The starting design is a helical minibinder of 93 residues, set against an acyl-CoA synthetase from Photobacterium, or possibly one domain of it.

Target sequence: MNKLLITLVMLDISTGANAFTRDMNHESRNIVAGVSDSREGAMRKGQDFATNLKSESPSRLKRTLGIYEYGMKTNTIKVDDSRIKIDEFSTASGQVKYRAVVNVDYSYDKYLSDNR

Starting binder: MISEKFRELIDAGLDDPSAFEVYLESSEELDEFSFRAPNIFFAVLQGPSLEQIERIAEEVERLAEEEPEFAEEDREFVEFLRLLRERLEERAQ

Computed backbone of the complex, before any changes:
Amino acid sequence: MNKLLITLVMLDISTGANAFTRDMNHESRNIVAGVSDSREGAMRKGQDFATNLKSESPSRLKRTLGIYEYGMKTNTIKVDDSRIKIDEFSTASGQVKYRAVVNVDYSYDKYLSDNR
Amino acid sequence: MISEKFRELIDAGLDDPSAFEVYLESSEELDEFSFRAPNIFFAVLQGPSLEQIERIAEEVERLAEEEPEFAEEDREFVEFLRLLRERLEERAQ
Repeated sequence: MNKLLITLVMLDISTGANAFTRDMNHESRNIVAGVSDSREGAMRKGQDFATNLKSESPSRLKRTLGIYEYGMKTNTIKVDDSRIKIDEFSTASGQVKYRAVVNVDYSYDKYLSDNR
Repeated sequence: MISEKFRELIDAGLDDPSAFEVYLESSEELDEFSFRAPNIFFAVLQGPSLEQIERIAEEVERLAEEEPEFAEEDREFVEFLRLLRERLEERAQ
């Protein structure tokens, strides 16, 4: 029951035949966009990464997001949202550095097959 | 050459994951490589299966054939993944 309700809400699938041959995936990943000596520099690297995602070809975007799923429909990749977090950390030498982490929400379709 | 950097990065990161972050900042010529490999390494370490690592490597090899414009970076990534698998296997013994 919960499985069917989730399917109706999340995937908007209207037929079982389409569910067999199509699987819409919604995923999220944290990607380190860069490291800087300053919070402002890290934010700039995070912003540049997020902007570049919007202009990347589907083939490049697949690799940037690390989506290595068999049967994936490359041209269906869509970035739904991206958010930047700046983490402060210390190196082994005691220097303070800043890491830009971009949380990317994305979706894509894939084919399911018995000969996977 | 890239294989030597991968081996050093894998060993350092398995001992101390923060080492990848220092490597990312200090890399002069490998921005995209440095960006992709460490992020994938972190993701794999959260719950790695040696089988999953190999499945990803096989898919990247397949992509390198289908999309030749990315073949060089794909083969570098496959090399990284297989070295990572080897090091994880050795440490599990």

Every structure and binding outcome here is predicted by computation, and none has been measured.

The binder's helix 2 lies on the target's strands, with Leu24 against target Val32, and Glu21 and Glu25 forming salt bridges to target Arg99 and Lys97. From helix 3, Phe35 reaches target Phe49, and Asn39 hydrogen-bonds to the backbone of target Val32. Helices 4 and 5 gather around target Tyr68, while the loop between them meets a basic target helix bearing Arg60, Lys62 and Arg63. All changes are made in the binder, each time to the current lead.

Design 1. What does F35L+E59G+E67D do to the starting design?

Prediction: Computed binding stays about level, and the start remains the lead. Leu35 keeps target Phe49 but gives up the ring's contacts with target Ile31 and Ala33. Gly59 leaves target Tyr68, and Asp67 holds target Ser59 and Arg63 without the bridge to Lys62. New packing on target Arg63 may offset these losses.

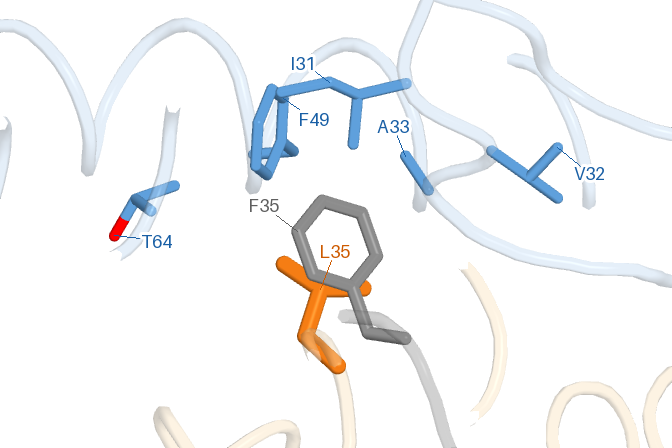
F35L near target Ile31, Ala33 and Phe49, with the old side chain gray, the new one orange and target residues blue. Throughout, dashed lines are the polar contacts of just the one model drawn; the description keeps to bonds found in a majority of the models.

Design 2. How does V22E+N39Q+E67D fare?

Prediction: It is predicted to weaken binding greatly. Gln39, one carbon longer than asparagine, abandons target Val32 and hydrogen-bonds to target Arg63, Thr64 and Tyr68 as the binder shifts. Glu22 gains a hydrogen bond to target Thr91, while Asp67 again lacks the bridge to target Lys62. The new bonds apparently cannot replace the original fit.

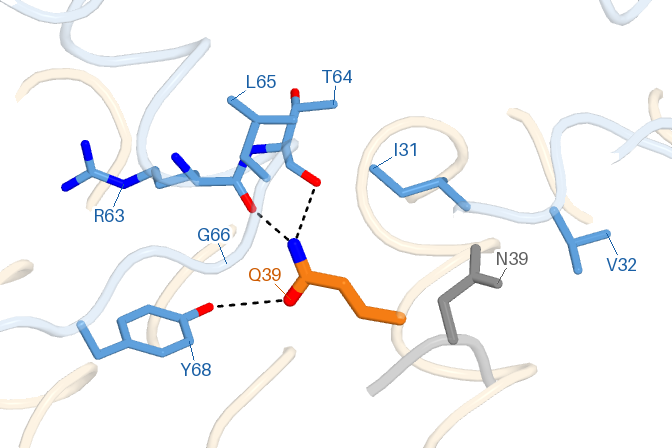
N39Q with target Val32, Arg63, Thr64 and Tyr68.

Design 3. What happens when L63E+F70D turns two hydrophobic residues into acids?

Prediction: Computed binding goes down sharply. In the lead, Leu63 rests on target Lys62 and Tyr68, and Phe70 covers target Ser59, Arg60 and Arg63. The variant cannot be placed reliably, so its contacts are unknown. Arginines offer flat surfaces as well as charge, and may suit a ring better than an acid here.

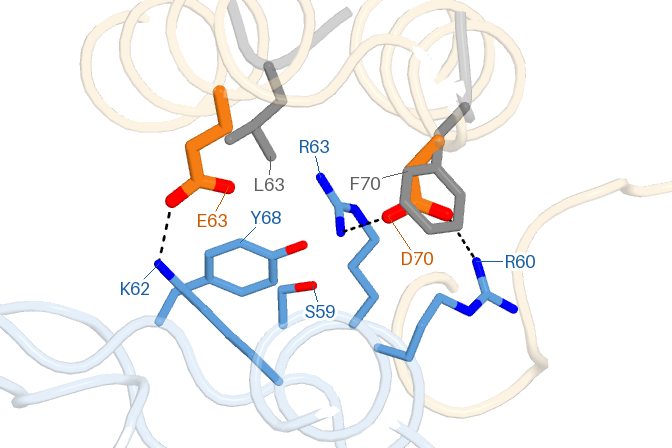
L63E+F70D beside target Arg60, Lys62, Arg63 and Tyr68.

Design 4. Where does E21F+R36D+F70Q stand?

Prediction: It comes out far behind, with no dependable binding arrangement. Replacing Arg36 removes a positive charge near target Arg60 and Arg63, which looks helpful in principle. However, Glu21's bridge to target Arg99 and the Phe70 ring go too, and the effects cannot be separated.

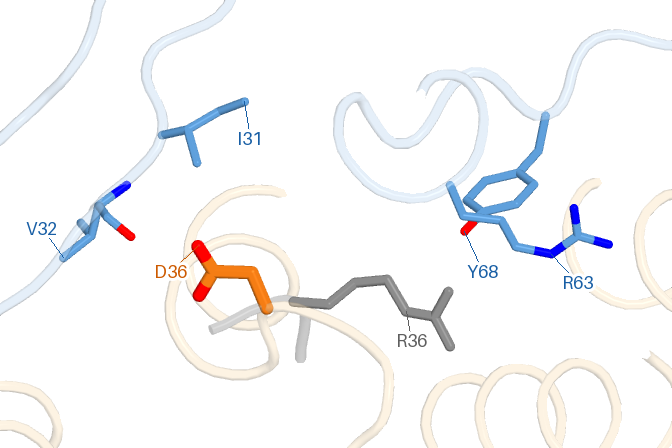
R36D, overlaid on the lead's pose, with target Val32, Arg63 and Tyr68.

Design 5. What is the effect of N39I+F70E+F77I?

Prediction: The set is predicted to diminish binding severely, leaving the binder's position uncertain. Isoleucine cannot make Asn39's side-chain hydrogen bond to target Val32. The other changes remove rings that lay on the target's basic helix and Tyr68, so any of the three could contribute.

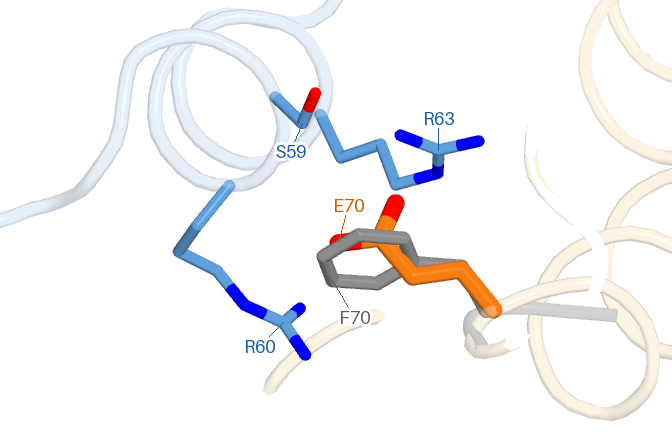
F70E, overlaid on the lead's pose, with target Ser59, Arg60 and Arg63.

Design 6. How does E32D+F35D+E59H compare with the current lead?

Prediction: Computed binding goes down. The shorter Asp32 loses the bridge to target Arg60, and Asp35 leaves the hydrophobic patch of target Ile31, Ala33 and Phe49, probably a poor home for a charge. His59 gains a hydrogen bond to the backbone of target Tyr68, but the binder moves and helix 2 loses some packing.

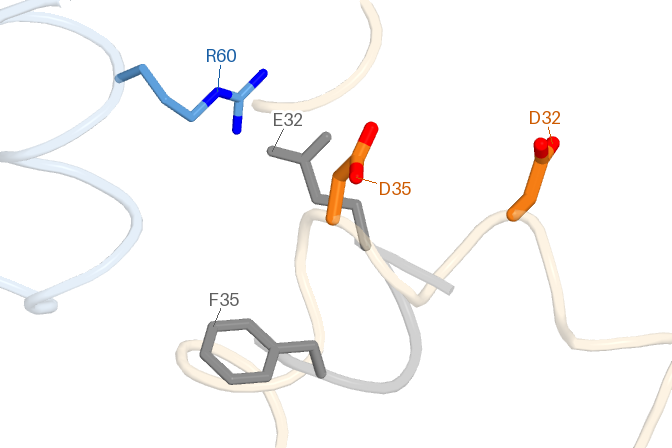
E32D+F35D near target Arg60, with the old binder overlaid on the new pose.

Design 7. What follows from I40Q+F70Q+F77I?

Prediction: It falls far behind in the prediction, and no trustworthy complex emerges. Ile40 only grazes target Gly66 in the lead, so losing the Phe70 and Phe77 rings seems the likelier cause. Every design lacking Phe70 so far behaves this way, though each carries other changes.

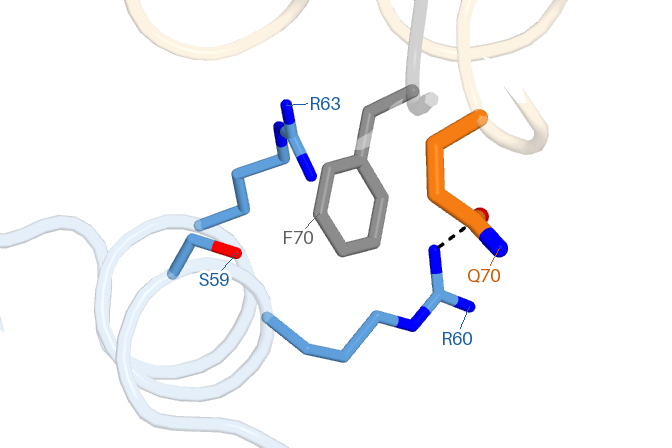
F70Q with target Ser59, Arg60 and Arg63.

Design 8. Does V22A+I56V+E59L alter binding?

Prediction: It is predicted to weaken binding. Val56, a carbon smaller than isoleucine, hardly reaches target Tyr68, though Leu59 still lies against that ring. Ala22 loses a faint contact with target Thr91. The binder settles differently and Glu32's bridge to target Arg60 breaks, suggesting that small changes can disturb distant contacts.

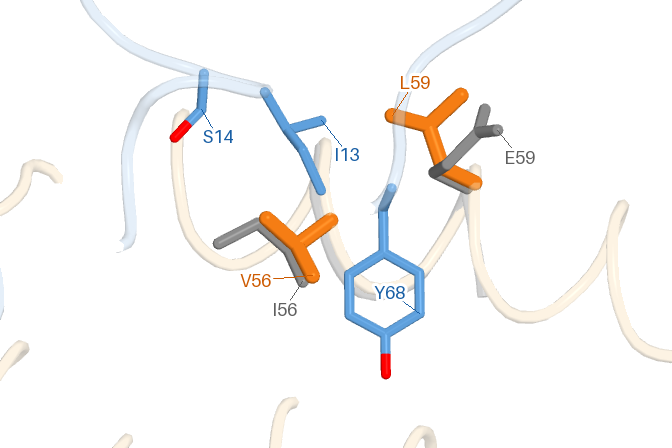
I56V+E59L near target Ile13, Ser14 and Tyr68, with the old binder overlaid on the new pose.

Design 9. What does F35L+L63D do?

Prediction: It is predicted to strengthen binding and becomes the current lead. In helix 4, Asp63 trades leucine's packing on target Lys62 and Tyr68 for a salt bridge to that lysine, while Glu67 gives up its own bridge there. Leu35 keeps target Ala33 and Phe49. Since F35L also appears in the neutral design 1, the new charge pairing is a plausible cause, although it is not isolated.

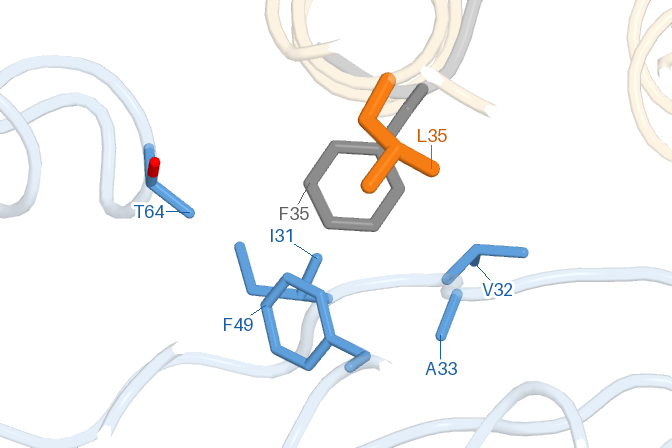
F35L among target Ile31, Ala33, Phe49 and Thr64.

Design 10. With F35L+L63D carried forward, how does F42Y+V60A fare?

Prediction: It comes out behind. Phe42 in helix 3 sits on target Val32, whereas Tyr42 finds no lasting partner, perhaps because its hydroxyl suits that nonpolar spot poorly. Ala60 scarcely reaches target Tyr68, which valine contacted. The binder shifts, and Leu24 also leaves target Val32.

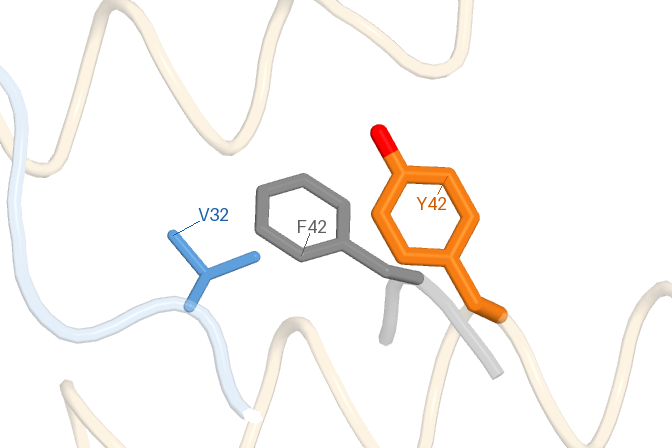
F42Y beside target Val32.

Design 11. Where does E21Y+S27L+E32L stand?

Prediction: Computed binding goes up, making this the current lead. Tyr21 replaces the salt bridge to target Arg99 with a hydrogen bond and spreads against target Val35, Phe89 and Arg99. Leu32 gives up the bridge to target Arg60 but lies along both that residue and target Arg63. Leu27, like serine, only brushes target Lys45. Broader packing seems to outweigh the lost charge pairs, though no single change can take the credit.

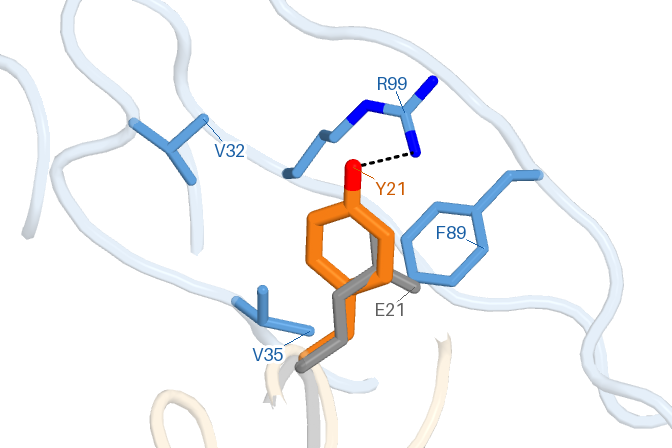
E21Y with target Val35, Phe89 and Arg99.

Design 12. With E21Y+S27L+E32L also kept, what does L30V+N39R do?

Prediction: The pair is predicted to diminish binding greatly. The shorter Val30 loses its loop's contact with target Ala33. Arg39 forfeits the hydrogen bond to target Val32 and lands near the like-charged target Arg63 in a shifted complex. As in design 2, a longer side chain seems unable to do asparagine's job.

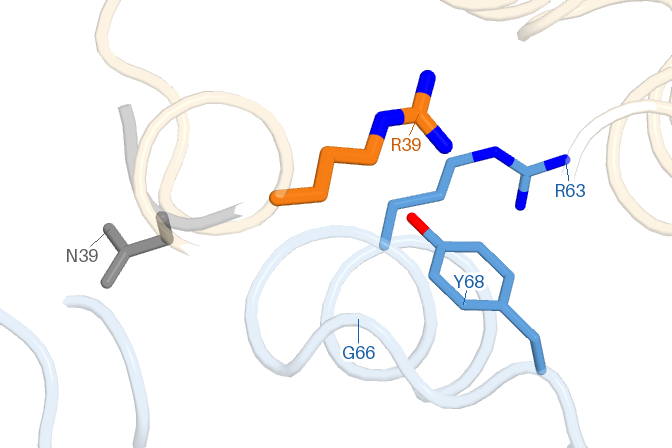
N39R near target Arg63, Gly66 and Tyr68, with the old binder overlaid on the new pose.

Design 13. What is the effect of P38R+F42Y+E59G?

Prediction: Computed binding drops steeply. Arg38 replaces a helix 3 proline that made no stable contact, and merely skims target Val32. Tyr42 loses that valine, and Gly59 loses target Tyr68. The binder moves, loosening helix 2 from the target's strands.

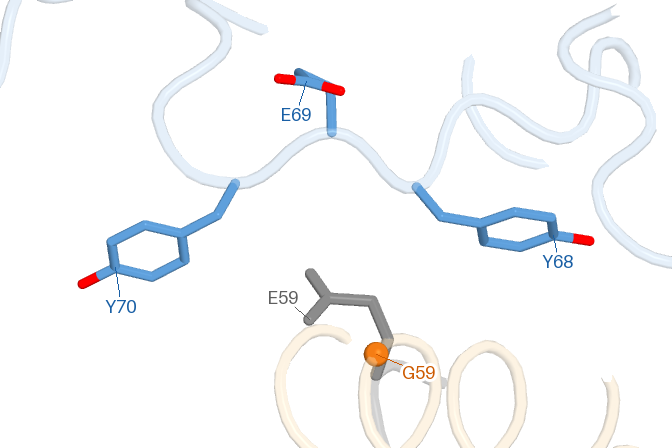
E59G with target Tyr68, Glu69 and Tyr70.

Design 14. How does F42Y+V60A+E67D compare?

Prediction: It comes out far behind. Tyr42 and Ala60 repeat their losses at target Val32 and Tyr68. Asp67 keeps the polar bonds to target Ser59 and Arg63 but lacks glutamate's packing on the arginine. Tyr21 also leaves target Phe89, so thinner packing across the interface is a likely explanation.

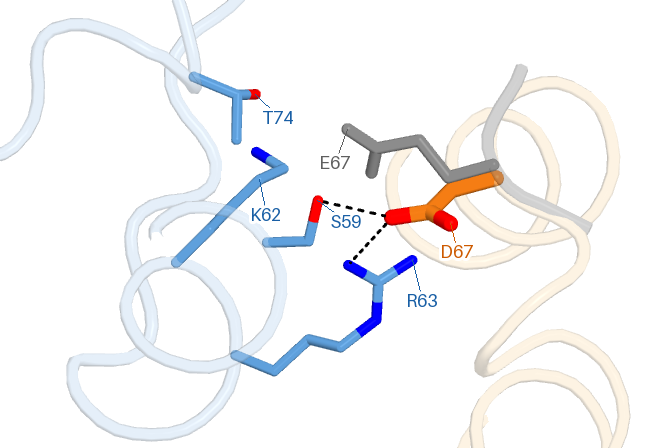
E67D with target Ser59, Lys62, Arg63 and Thr74.

Design 15. What happens with Y21E+P38R+F42Y?

Prediction: It is predicted to weaken binding markedly. Glu21 recovers the bridge to target Arg99 but loses all of tyrosine's packing. Arg38 and Tyr42 both touch target Val32 here, yet Leu24 comes away from target Val32 and Val35. Tyrosine at binder position 42 can therefore reach the valine, but that contact does not rescue this combination.

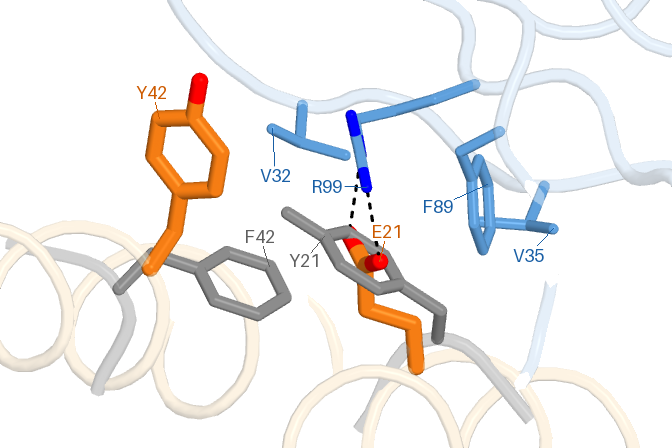
Y21E+F42Y with target Val32, Val35, Phe89 and Arg99.

Design 16. What about F42Y+E59G alone?

Prediction: Computed binding goes down. Tyr42 and Gly59 lose target Val32 and Tyr68 respectively, and a new hydrogen bond from Glu67 to target Thr74 does not compensate. Design 13 differs only by P38R and falls further, suggesting that the arginine carries its own cost in this background.

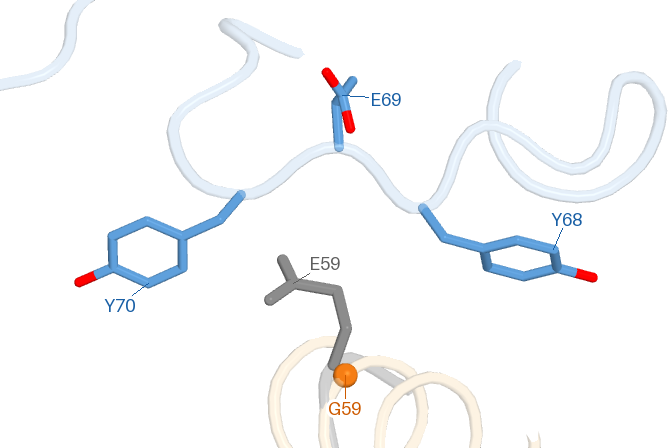
E59G beside target Tyr68, Glu69 and Tyr70.

Design 17. How does F42Y+D63L fare?

Prediction: It lands far behind the current lead. Leu63 returns to packing on target Lys62 and Tyr68, giving up the salt bridge and a backbone hydrogen bond to target Arg63. Tyr42 leaves target Val32, and Leu32 parts from both target arginines. This fits a preference for Asp63, although F42Y clouds the comparison.

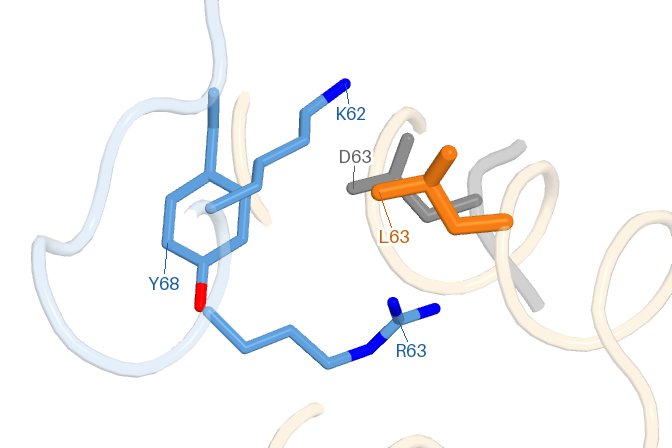
D63L with target Lys62, Arg63 and Tyr68.

Design 18. Does S18A+E59G alter binding?

Prediction: It is predicted to diminish binding substantially. Ala18 in helix 2 loses only a glancing contact with target Ala92, and Gly59 leaves target Tyr68. The binder shifts, detaching Leu24 and Leu30 from the target's strands. Glycine may destabilize helix 4, but design 1 tolerates it, so the local contacts do not explain so large a drop.

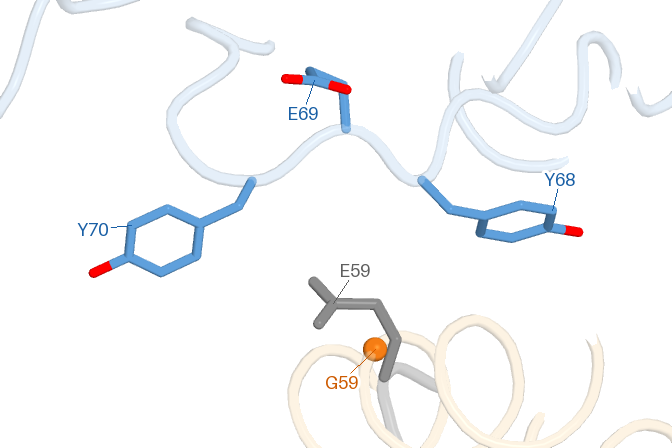
E59G near target Tyr68, Glu69 and Tyr70.

Design 19. What follows from L32P+E59N+D63L?

Prediction: Computed binding goes down a long way. Pro32 leaves the target's arginines for a patch including target Phe49, Leu53 and Thr64 as the binder repositions. Asn59 stays on target Tyr68, while Leu63 loses the bridge to target Lys62. That loss, or proline's effect on helix 3, may outweigh the new contacts.

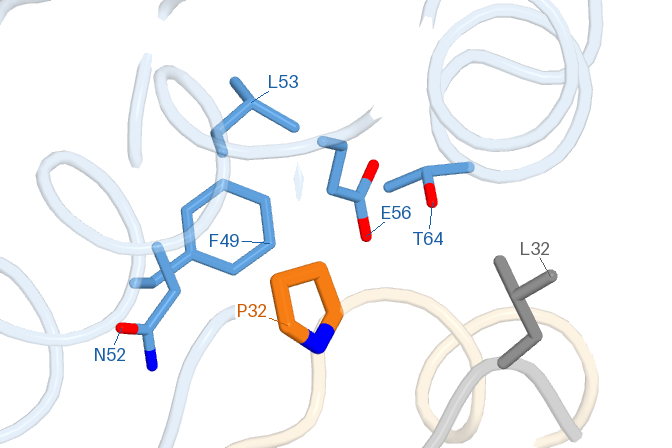
L32P near target Phe49, Asn52, Leu53, Glu56 and Thr64, with the old binder overlaid on the new pose.

The best overall is design 11, which carries E21Y+S27L+E32L+F35L+L63D. It comes out far ahead of the start in the prediction, with a confidently modelled interface.

Final binder: MISEKFRELIDAGLDDPSAFYVYLESLEELDLFSLRAPNIFFAVLQGPSLEQIERIAEEVERDAEEEPEFAEEDREFVEFLRLLRERLEERAQ

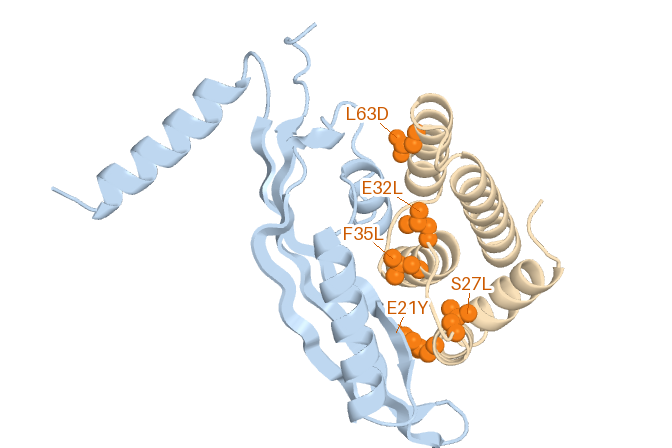
The final complex, with the target pale blue, the binder pale orange and side chains that differ from the start as orange spheres.

On the target's strands, the predictions favor broad packing: an aromatic Tyr21 against target Val35, Phe89 and Arg99, nonpolar Leu24 and Phe42 on target Val32, and Leu30 on target Ala33. The binder's Glu25 adds a salt bridge to target Lys97, its short Asn39 bonds to the backbone of target Val32, and its hydrophobic Leu35 meets target Phe49 nearby.

On the target's basic helix, they favor a mixture of packing and charge. The binder's Leu32 and Phe70 lie along target Arg60 and Arg63, its Asp63 pairs with target Lys62, and its Glu67 and Asp74 pair with target Arg63. Target Tyr68 is best left surrounded by the binder's Ile56, Glu59, Val60 and Phe77.

In the binder, the predictions disfavor polar replacements for Phe70, longer or nonpolar ones for Asn39, tyrosine at 42, arginine at 38, an acid at 35, proline at 32 and, in most combinations, smaller side chains around target Tyr68. Because the changes come in groups, each of these preferences remains an inference.